# Designing a minibinder for an Apea-like HEPN domain

The surface this binder covers is mostly helical, with flanking loops and a few strand residues, and it mixes aromatic and charged side chains. It belongs to an Apea-like HEPN domain-containing protein from Pseudomonadota, shown here as what may be a single domain. All complexes are computer models, and the binding outcomes drawn from them are predictions, not measurements.

Target: MIQLQDYFRSRVSQAAYDLFAVFSRFEYAMKKGGFRRGENADAAWTKFANHLPADIFPRLRATSDVAIYFDAPPDRLVADTGEGVRWSGKPTTPTTMPELLDCIKIARNNLFHGDKRHDNRRDTELMVAALFVLNHIYESIEYDPKFDAFISEMEYGL

Starting minibinder: NEIFRQVMAELREAIRTLADAEANGERPSAEDMENFAFFYFMFLLMVAEAFANGDSDDLKNDPEFQELYDLAKKEASKYFGLDDVADFIFDRYR

Predicted starting complex, target first:
């Protein structure tokens, strides 16, 4: 047990696991809290983002803690010809809250690139910034009645 | 790979724990769901690494792996949005 945790922490940063856990917790709470789309996670995240206070995105746009998502947004891994993967070369700078959250989902999915030689320093920066975004959202909606069910599920078993 | 077998065994046990709670009409605890998420994260990292190293055909043809993959994806889709990650891994290497 302890060996497994230590083994995997040597392969991925703490920020990467923390984002995976927090992002998964958000998705769980969204499904229970009325932001559910069955198998379509993008639609659930878009619905969630569209209910957020409108001032959240401009504030996140303006902070240095999130700058990496605007200055150097994550690219997508796509299937290559034959076998393997390649980077699409077409990253998208987010201009809305739904687009920013989609970039975070992309960065989370990119953790599963499978390449042991990949320099994960950029991934760590993306994960730290993503955690900042999710924490800011949580703090901004914690007492908002529209999100009572979501917040209750986020706090379940804490 | 011994570590991979250990991760598969832990994931399978985490799935049984969630299923047992459901069979008793209970909601799985937050601790049990977090334990599932941890071993599912490890499992998916190791699957992606194996596929990138050219081992995908061996895994795709292993019925024990295929059963566990399907079971884990089903539990992930119930409690998380993590099923998209599993599809992402498999679609990339097809």

Each design makes one or more swaps in the reference, the best binder so far, and is compared with it.

## The binder's second helix and its neighbours

Problem: Binder Phe38 rests against target Gln5 and Tyr17. What does adding a hydroxyl with F38Y do?

Solution: Predicted affinity is about the same, so the starting binder remains the reference. Tyr38 contacts target Phe8 instead, apparently an even trade.

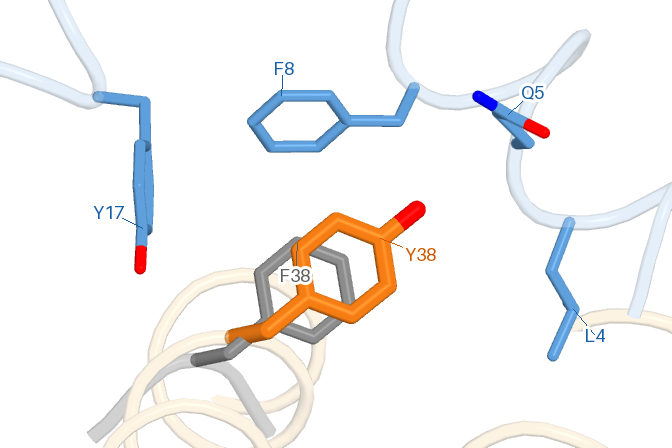
F38Y beside target Leu4, Gln5, Phe8 and Tyr17, with the old side chain gray, the new one orange and target residues blue. The close-ups each come from a single predicted structure, whose polar contacts are dashed; the description keeps to bonds found in a majority of the models.

Problem: Binder Arg92 and Tyr93 both touch target Val85, and Tyr93 also meets Gly84 and hydrogen-bonds to the His113 backbone. How does R92F+Y93F fare?

Solution: No real change in affinity is expected, and the reference stands. Phe92 still touches target Val85, while Phe93 has no lasting contact. The hydrogen bond may be dispensable, or one swap may offset the other.

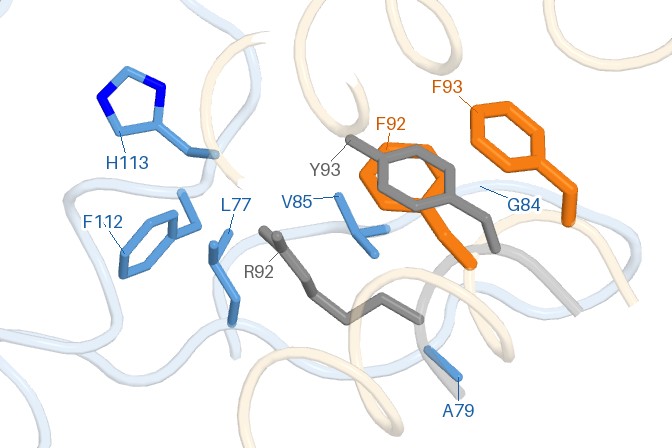
R92F+Y93F near target Leu77, Gly84, Val85 and His113.

Problem: Binder Ala48 sits against target Phe112, and binder Asp83 grazes target Lys31. What follows from A48K+D83N?

Solution: The design is predicted to bind more weakly and is dropped. Lys48 keeps the Phe112 contact and hydrogen-bonds to the target's Leu111 backbone, while Asn83 brushes target Asp42. A long cation may be unwelcome near target Lys116, but the loss of binder Asp83's charge could also be responsible.

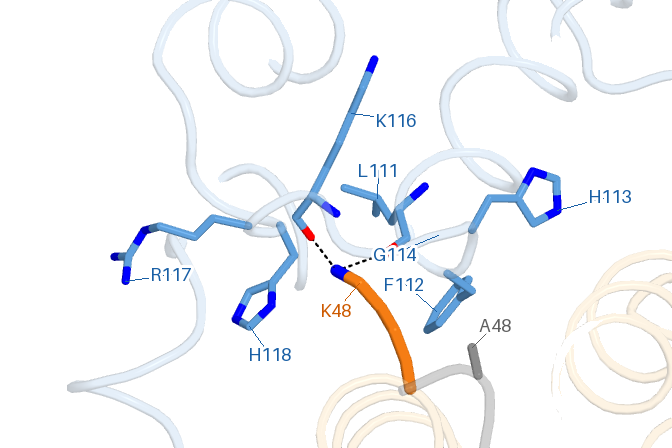
A48K beside target Leu111, Phe112 and Lys116.

Problem: Binder Glu10, on the first helix, touches target Met1. Does reversing its charge with E10K matter?

Solution: Expected affinity hardly moves, and the swap is not kept. Lys10 also touches Met1, a contact that probably needs only the carbon stem both side chains offer.

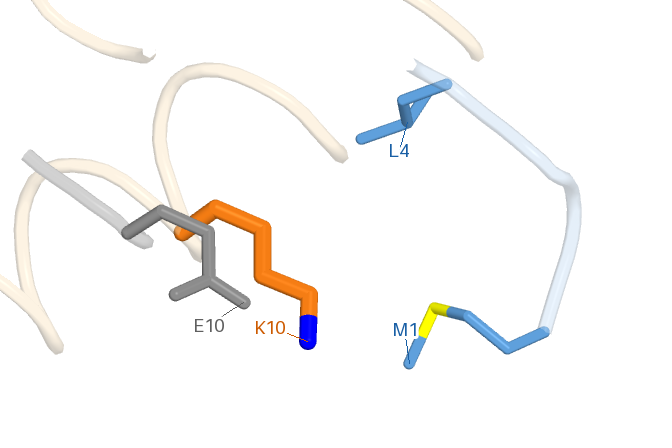
E10K next to target Met1 and Leu4.

## The target's aromatic patch and its borders

Problem: Binder Ala48 adjoins target Phe112. Binder Phe80, in a loop, lies against target Ser24 and makes a backbone hydrogen bond to Lys31. What happens with A48M+F80K?

Solution: This pair is expected to reduce affinity greatly and is discarded. The model cannot place the binder reliably, so there are no new contacts to interpret. Methionine may crowd position 48, or lysine may replace a useful ring with a repulsive charge near target Lys31. Neither swap is tested alone.

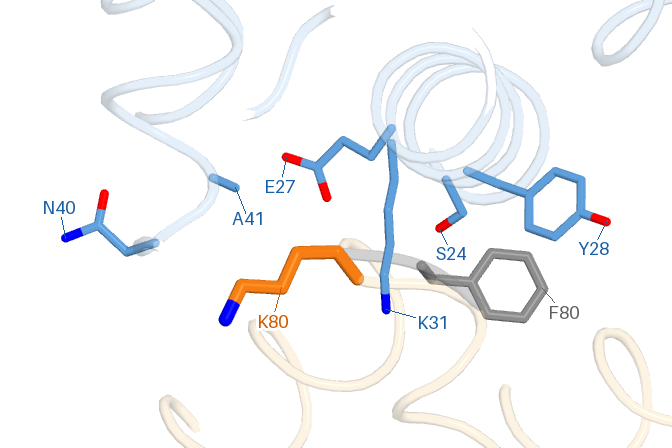
F80K with target Ser24, Glu27, Tyr28 and Lys31.

Problem: Binder Phe41 nestles among target Val12, Tyr17, Phe20 and Phe112. What is the effect of F41G?

Solution: Weaker binding is predicted, so Phe41 stays. Glycine only skims target Phe20 and Phe112. Removing the ring likely leaves a hydrophobic hollow unfilled, and glycine also tends to destabilize helices.

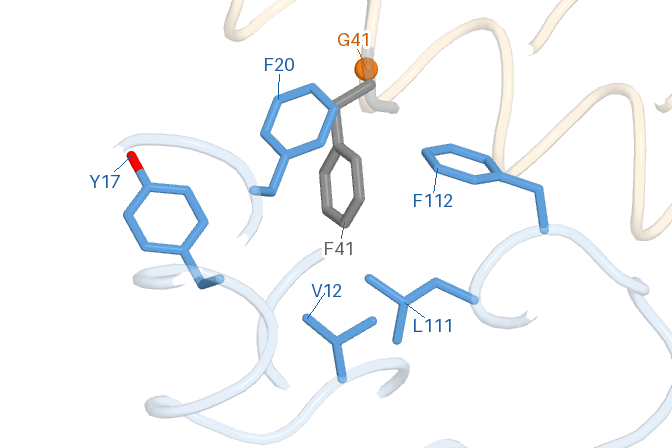
F41G amid target Val12, Tyr17, Phe20 and Phe112.

Problem: Binder Ser77 hydrogen-bonds through its backbone to target Lys31, and binder Val85 leans on target Arg108 and Phe112. How does S77Q+V85E compare?

Solution: The prediction is essentially level, leaving the reference in place. Gln77 retains the backbone bond. Glu85 forms a salt bridge with target Arg76 but comes close to the negative Asp102, so gains and losses may cancel.

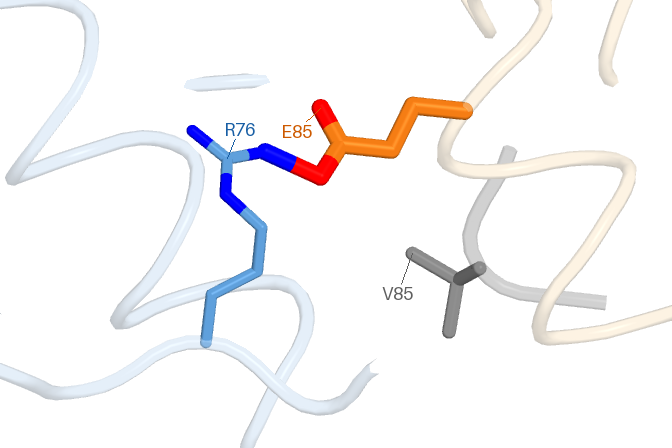
V85E and target Arg76, with the old binder laid onto the new pose.

Problem: Binder Met42 contacts target Leu4 and Phe8. What does the branched side chain of M42I change?

Solution: Binding is predicted to be much as before, and the swap is set aside. Ile42 meets target Tyr7 and Phe8, suggesting that either nonpolar shape suits this spot.

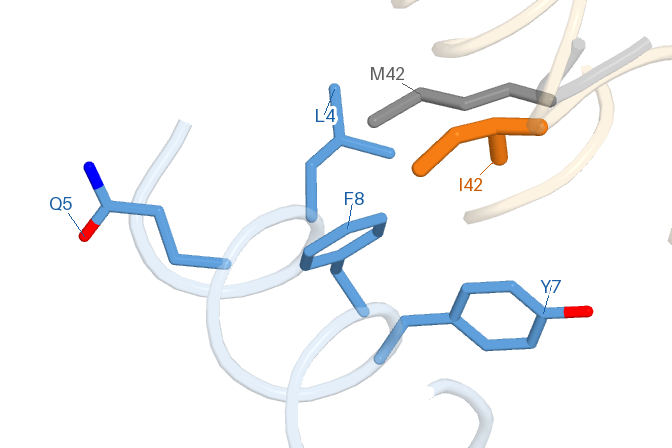
M42I beside target Leu4, Tyr7 and Phe8.

Problem: Binder Glu49 forms salt bridges with target Arg11 and Lys116. What comes of E49M?

Solution: Affinity is expected to hold steady, and the reference is unchanged. Met49 makes only glancing contact with target Tyr7, Arg11, Gly114 and Lys116. The bridges may contribute little because water competes for those charges.

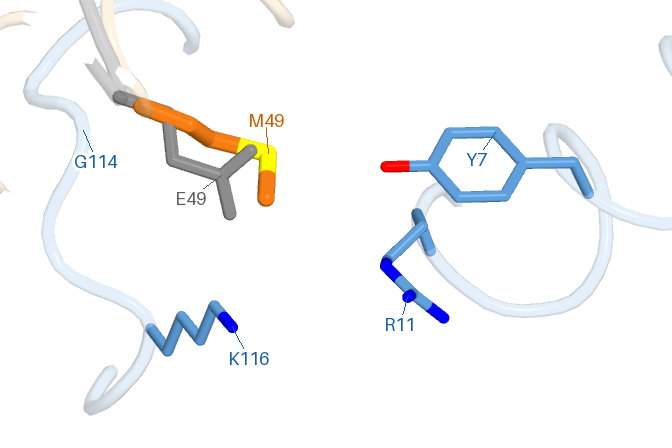
E49M near target Tyr7, Arg11, Gly114 and Lys116.

## The target's strands and polar rim

Problem: Binder Arg92, on the fifth helix, touches target Val85. What does R92L do?

Solution: It is expected to enhance affinity, and this design becomes the reference. Leu92 contacts target Leu77 and Val78 as well as Val85. Leucine probably fits these nonpolar strand residues better than arginine. Shape seems to count too, since Phe92, tested alongside Y93F, reaches only Val85.

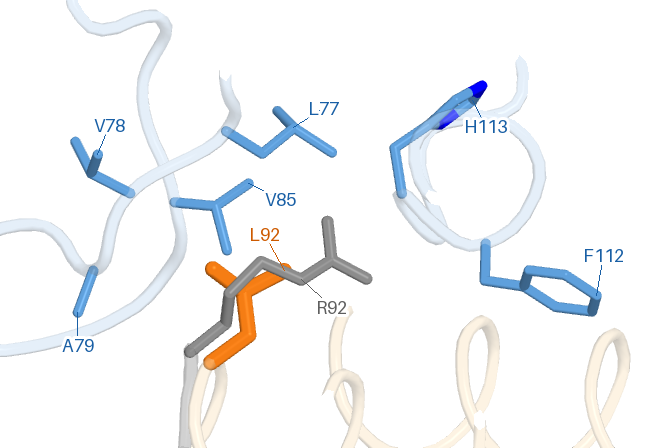
R92L against target Leu77, Val78 and Val85.

Problem: Binder Arg27 hydrogen-bonds to target Tyr28, pairs with Glu153 and touches Tyr156, while binder Ala30 meets target Gly157. What about R27E+A30I?

Solution: Predicted affinity is similar, so neither swap is carried forward. Glu27 keeps the Tyr28 and Tyr156 contacts but faces the like charge of target Glu153, and Ile30 adds contact with target Arg25. The effects may balance, or both may be small.

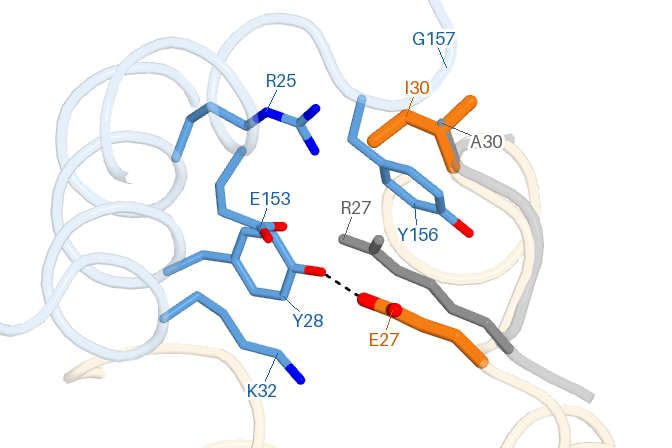
R27E+A30I near target Arg25, Tyr28, Glu153, Tyr156 and Gly157.

Problem: Binder Phe39 brushes target Leu4, and binder Glu49 pairs with target Arg11 and touches Lys116. How does F39T+E49Y perform?

Solution: It is predicted to bind about as tightly as the reference, which stays. Thr39 has no persistent contact, and Tyr49 lies along target Lys116. As with methionine, position 49 seems able to do without its charge.

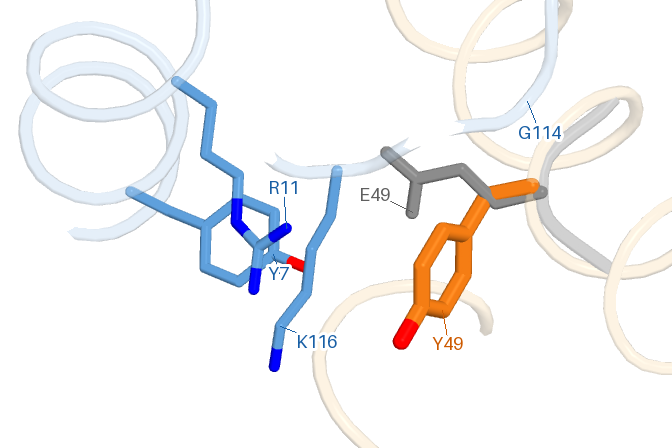
E49Y near target Tyr7, Arg11, Gly114 and Lys116.

Problem: Binder Gly81 lightly touches target Ser24, Glu27 and Lys31. What does giving it a side chain with G81N do?

Solution: Little change in affinity is expected, and glycine is retained. Asn81 settles against target Glu27, while binder Asp84 loses its salt bridge to target Lys105, perhaps cancelling any gain.

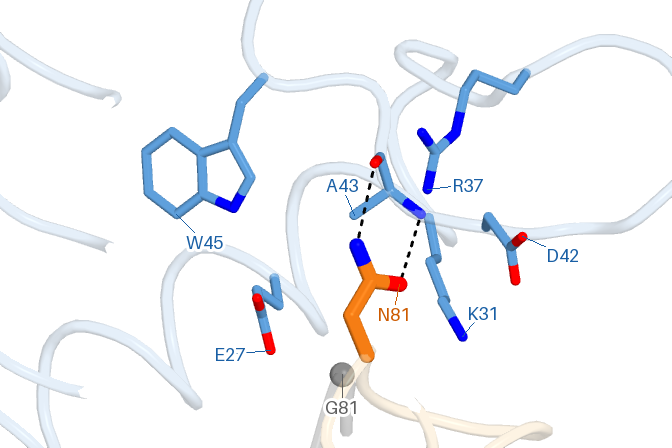
G81N beside target Glu27, Lys31 and Asp42.

## Around target Phe20

Problem: Binder Leu82 lies against target Phe20 and Ser24. What does L82F bring?

Solution: Predicted binding is comparable, and the reference holds. Phe82 touches the same target residues, so the extra bulk apparently adds nothing useful.

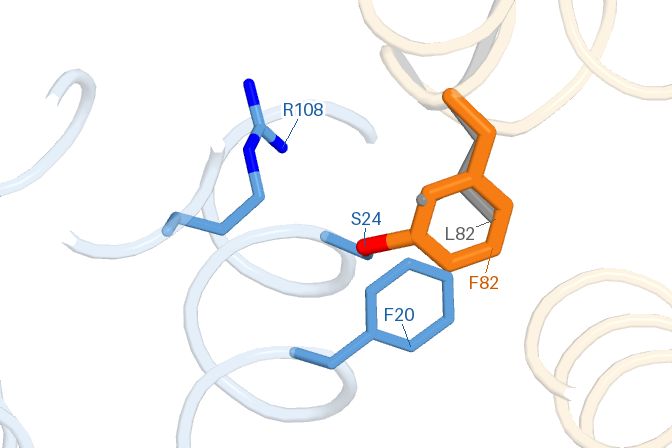
L82F with target Phe20, Ser24 and Arg108.

Problem: Binder Ala37 grazes target Tyr17 and Phe20, and binder Phe88 rests on target Leu77 and Asn109. What results from A37L+F88Y?

Solution: The design is predicted to bind more tightly and becomes the reference, with R92L still in place. Leu37 reaches target Phe20, Ala21 and Ser24. Tyr88 keeps Asn109, gives up Leu77 and hydrogen-bonds to target Asn110. Better filling, the new bond or both could explain the gain.

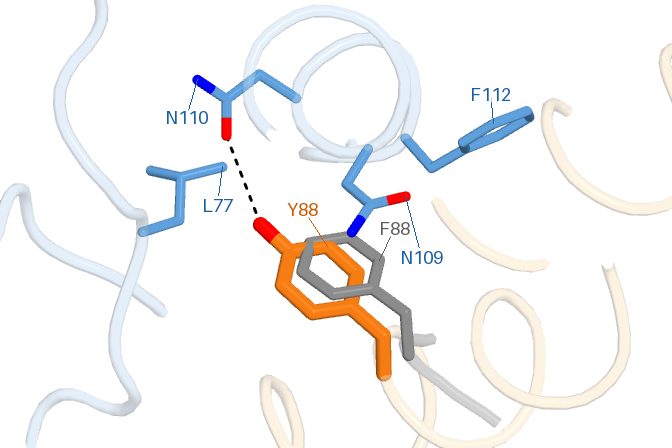
F88Y near target Leu77, Asn109, Asn110 and Phe112.

Problem: Binder Ile15 makes no regular contact with the target, and binder Leu82 now touches target Phe20. What is the effect of I15A+L82A?

Solution: The pair is expected to enhance affinity, giving a new reference. Ala15 remains clear of the target, and Ala82 still meets Phe20. Binder Leu45 gains target His118, binder Asp83 pairs with target Lys31, and binder Tyr79 makes a backbone hydrogen bond to target Arg25. Binder Arg27 and Pro28 lose polar contacts. Smaller side chains may let the binder settle differently, though neither swap can be credited alone.

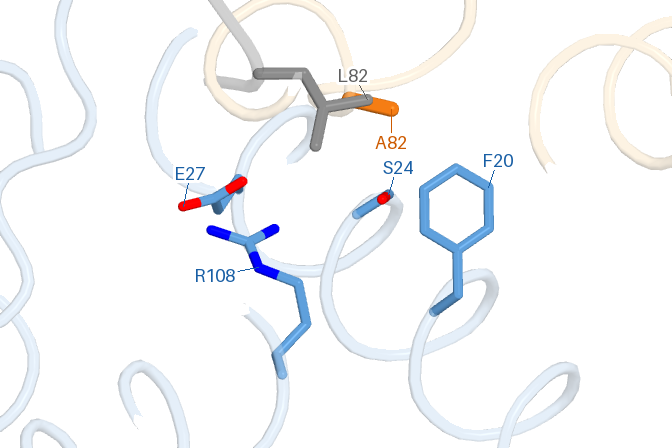
L82A beside target Phe20, Ser24, Glu27 and Arg108.

## The whole interface

The best design carries I15A+A37L+L82A+F88Y+R92L. It is predicted to bind far more tightly than the starting binder, and its interface is modelled with confidence.

Best design: NEIFRQVMAELREAARTLADAEANGERPSAEDMENFLFFYFMFLLMVAEAFANGDSDDLKNDPEFQELYDLAKKEASKYFGADDVADYIFDLYR

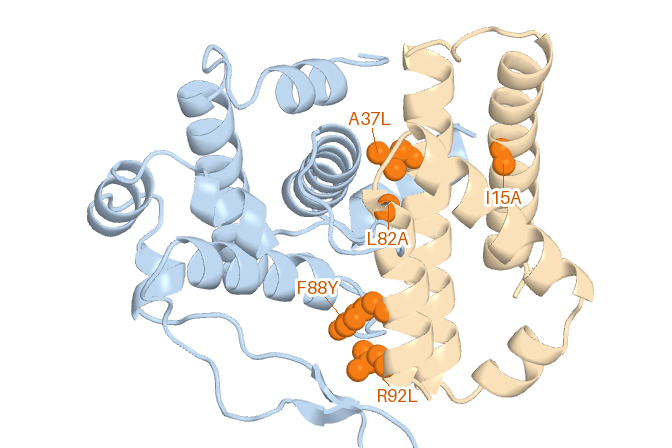
The complete complex, with the target pale blue, the binder pale orange and side chains that differ from the start as orange spheres.

The predictions favor a hydrophobic centre over target Phe20 and Phe112. A large ring at binder position 41 fills it, supported by binder Leu44, Leu45 and Ile89, which are never swapped. Leucine at binder position 92, against target Leu77, Val78 and Val85, is the only gain traced to a single swap.

Binder Leu37 with Tyr88, and Ala15 with Ala82, are favored as pairs. Tyr88's bond to target Asn110 does not persist in the best design, so it is a doubtful explanation. Binder positions 38 and 42 accept similar side chains, while charge at 10 and 49 appears to matter little.

The predictions argue against removing binder Phe41's ring. They also suggest avoiding long side chains at binder position 48 and lysine at 80, although those swaps appear only in combinations.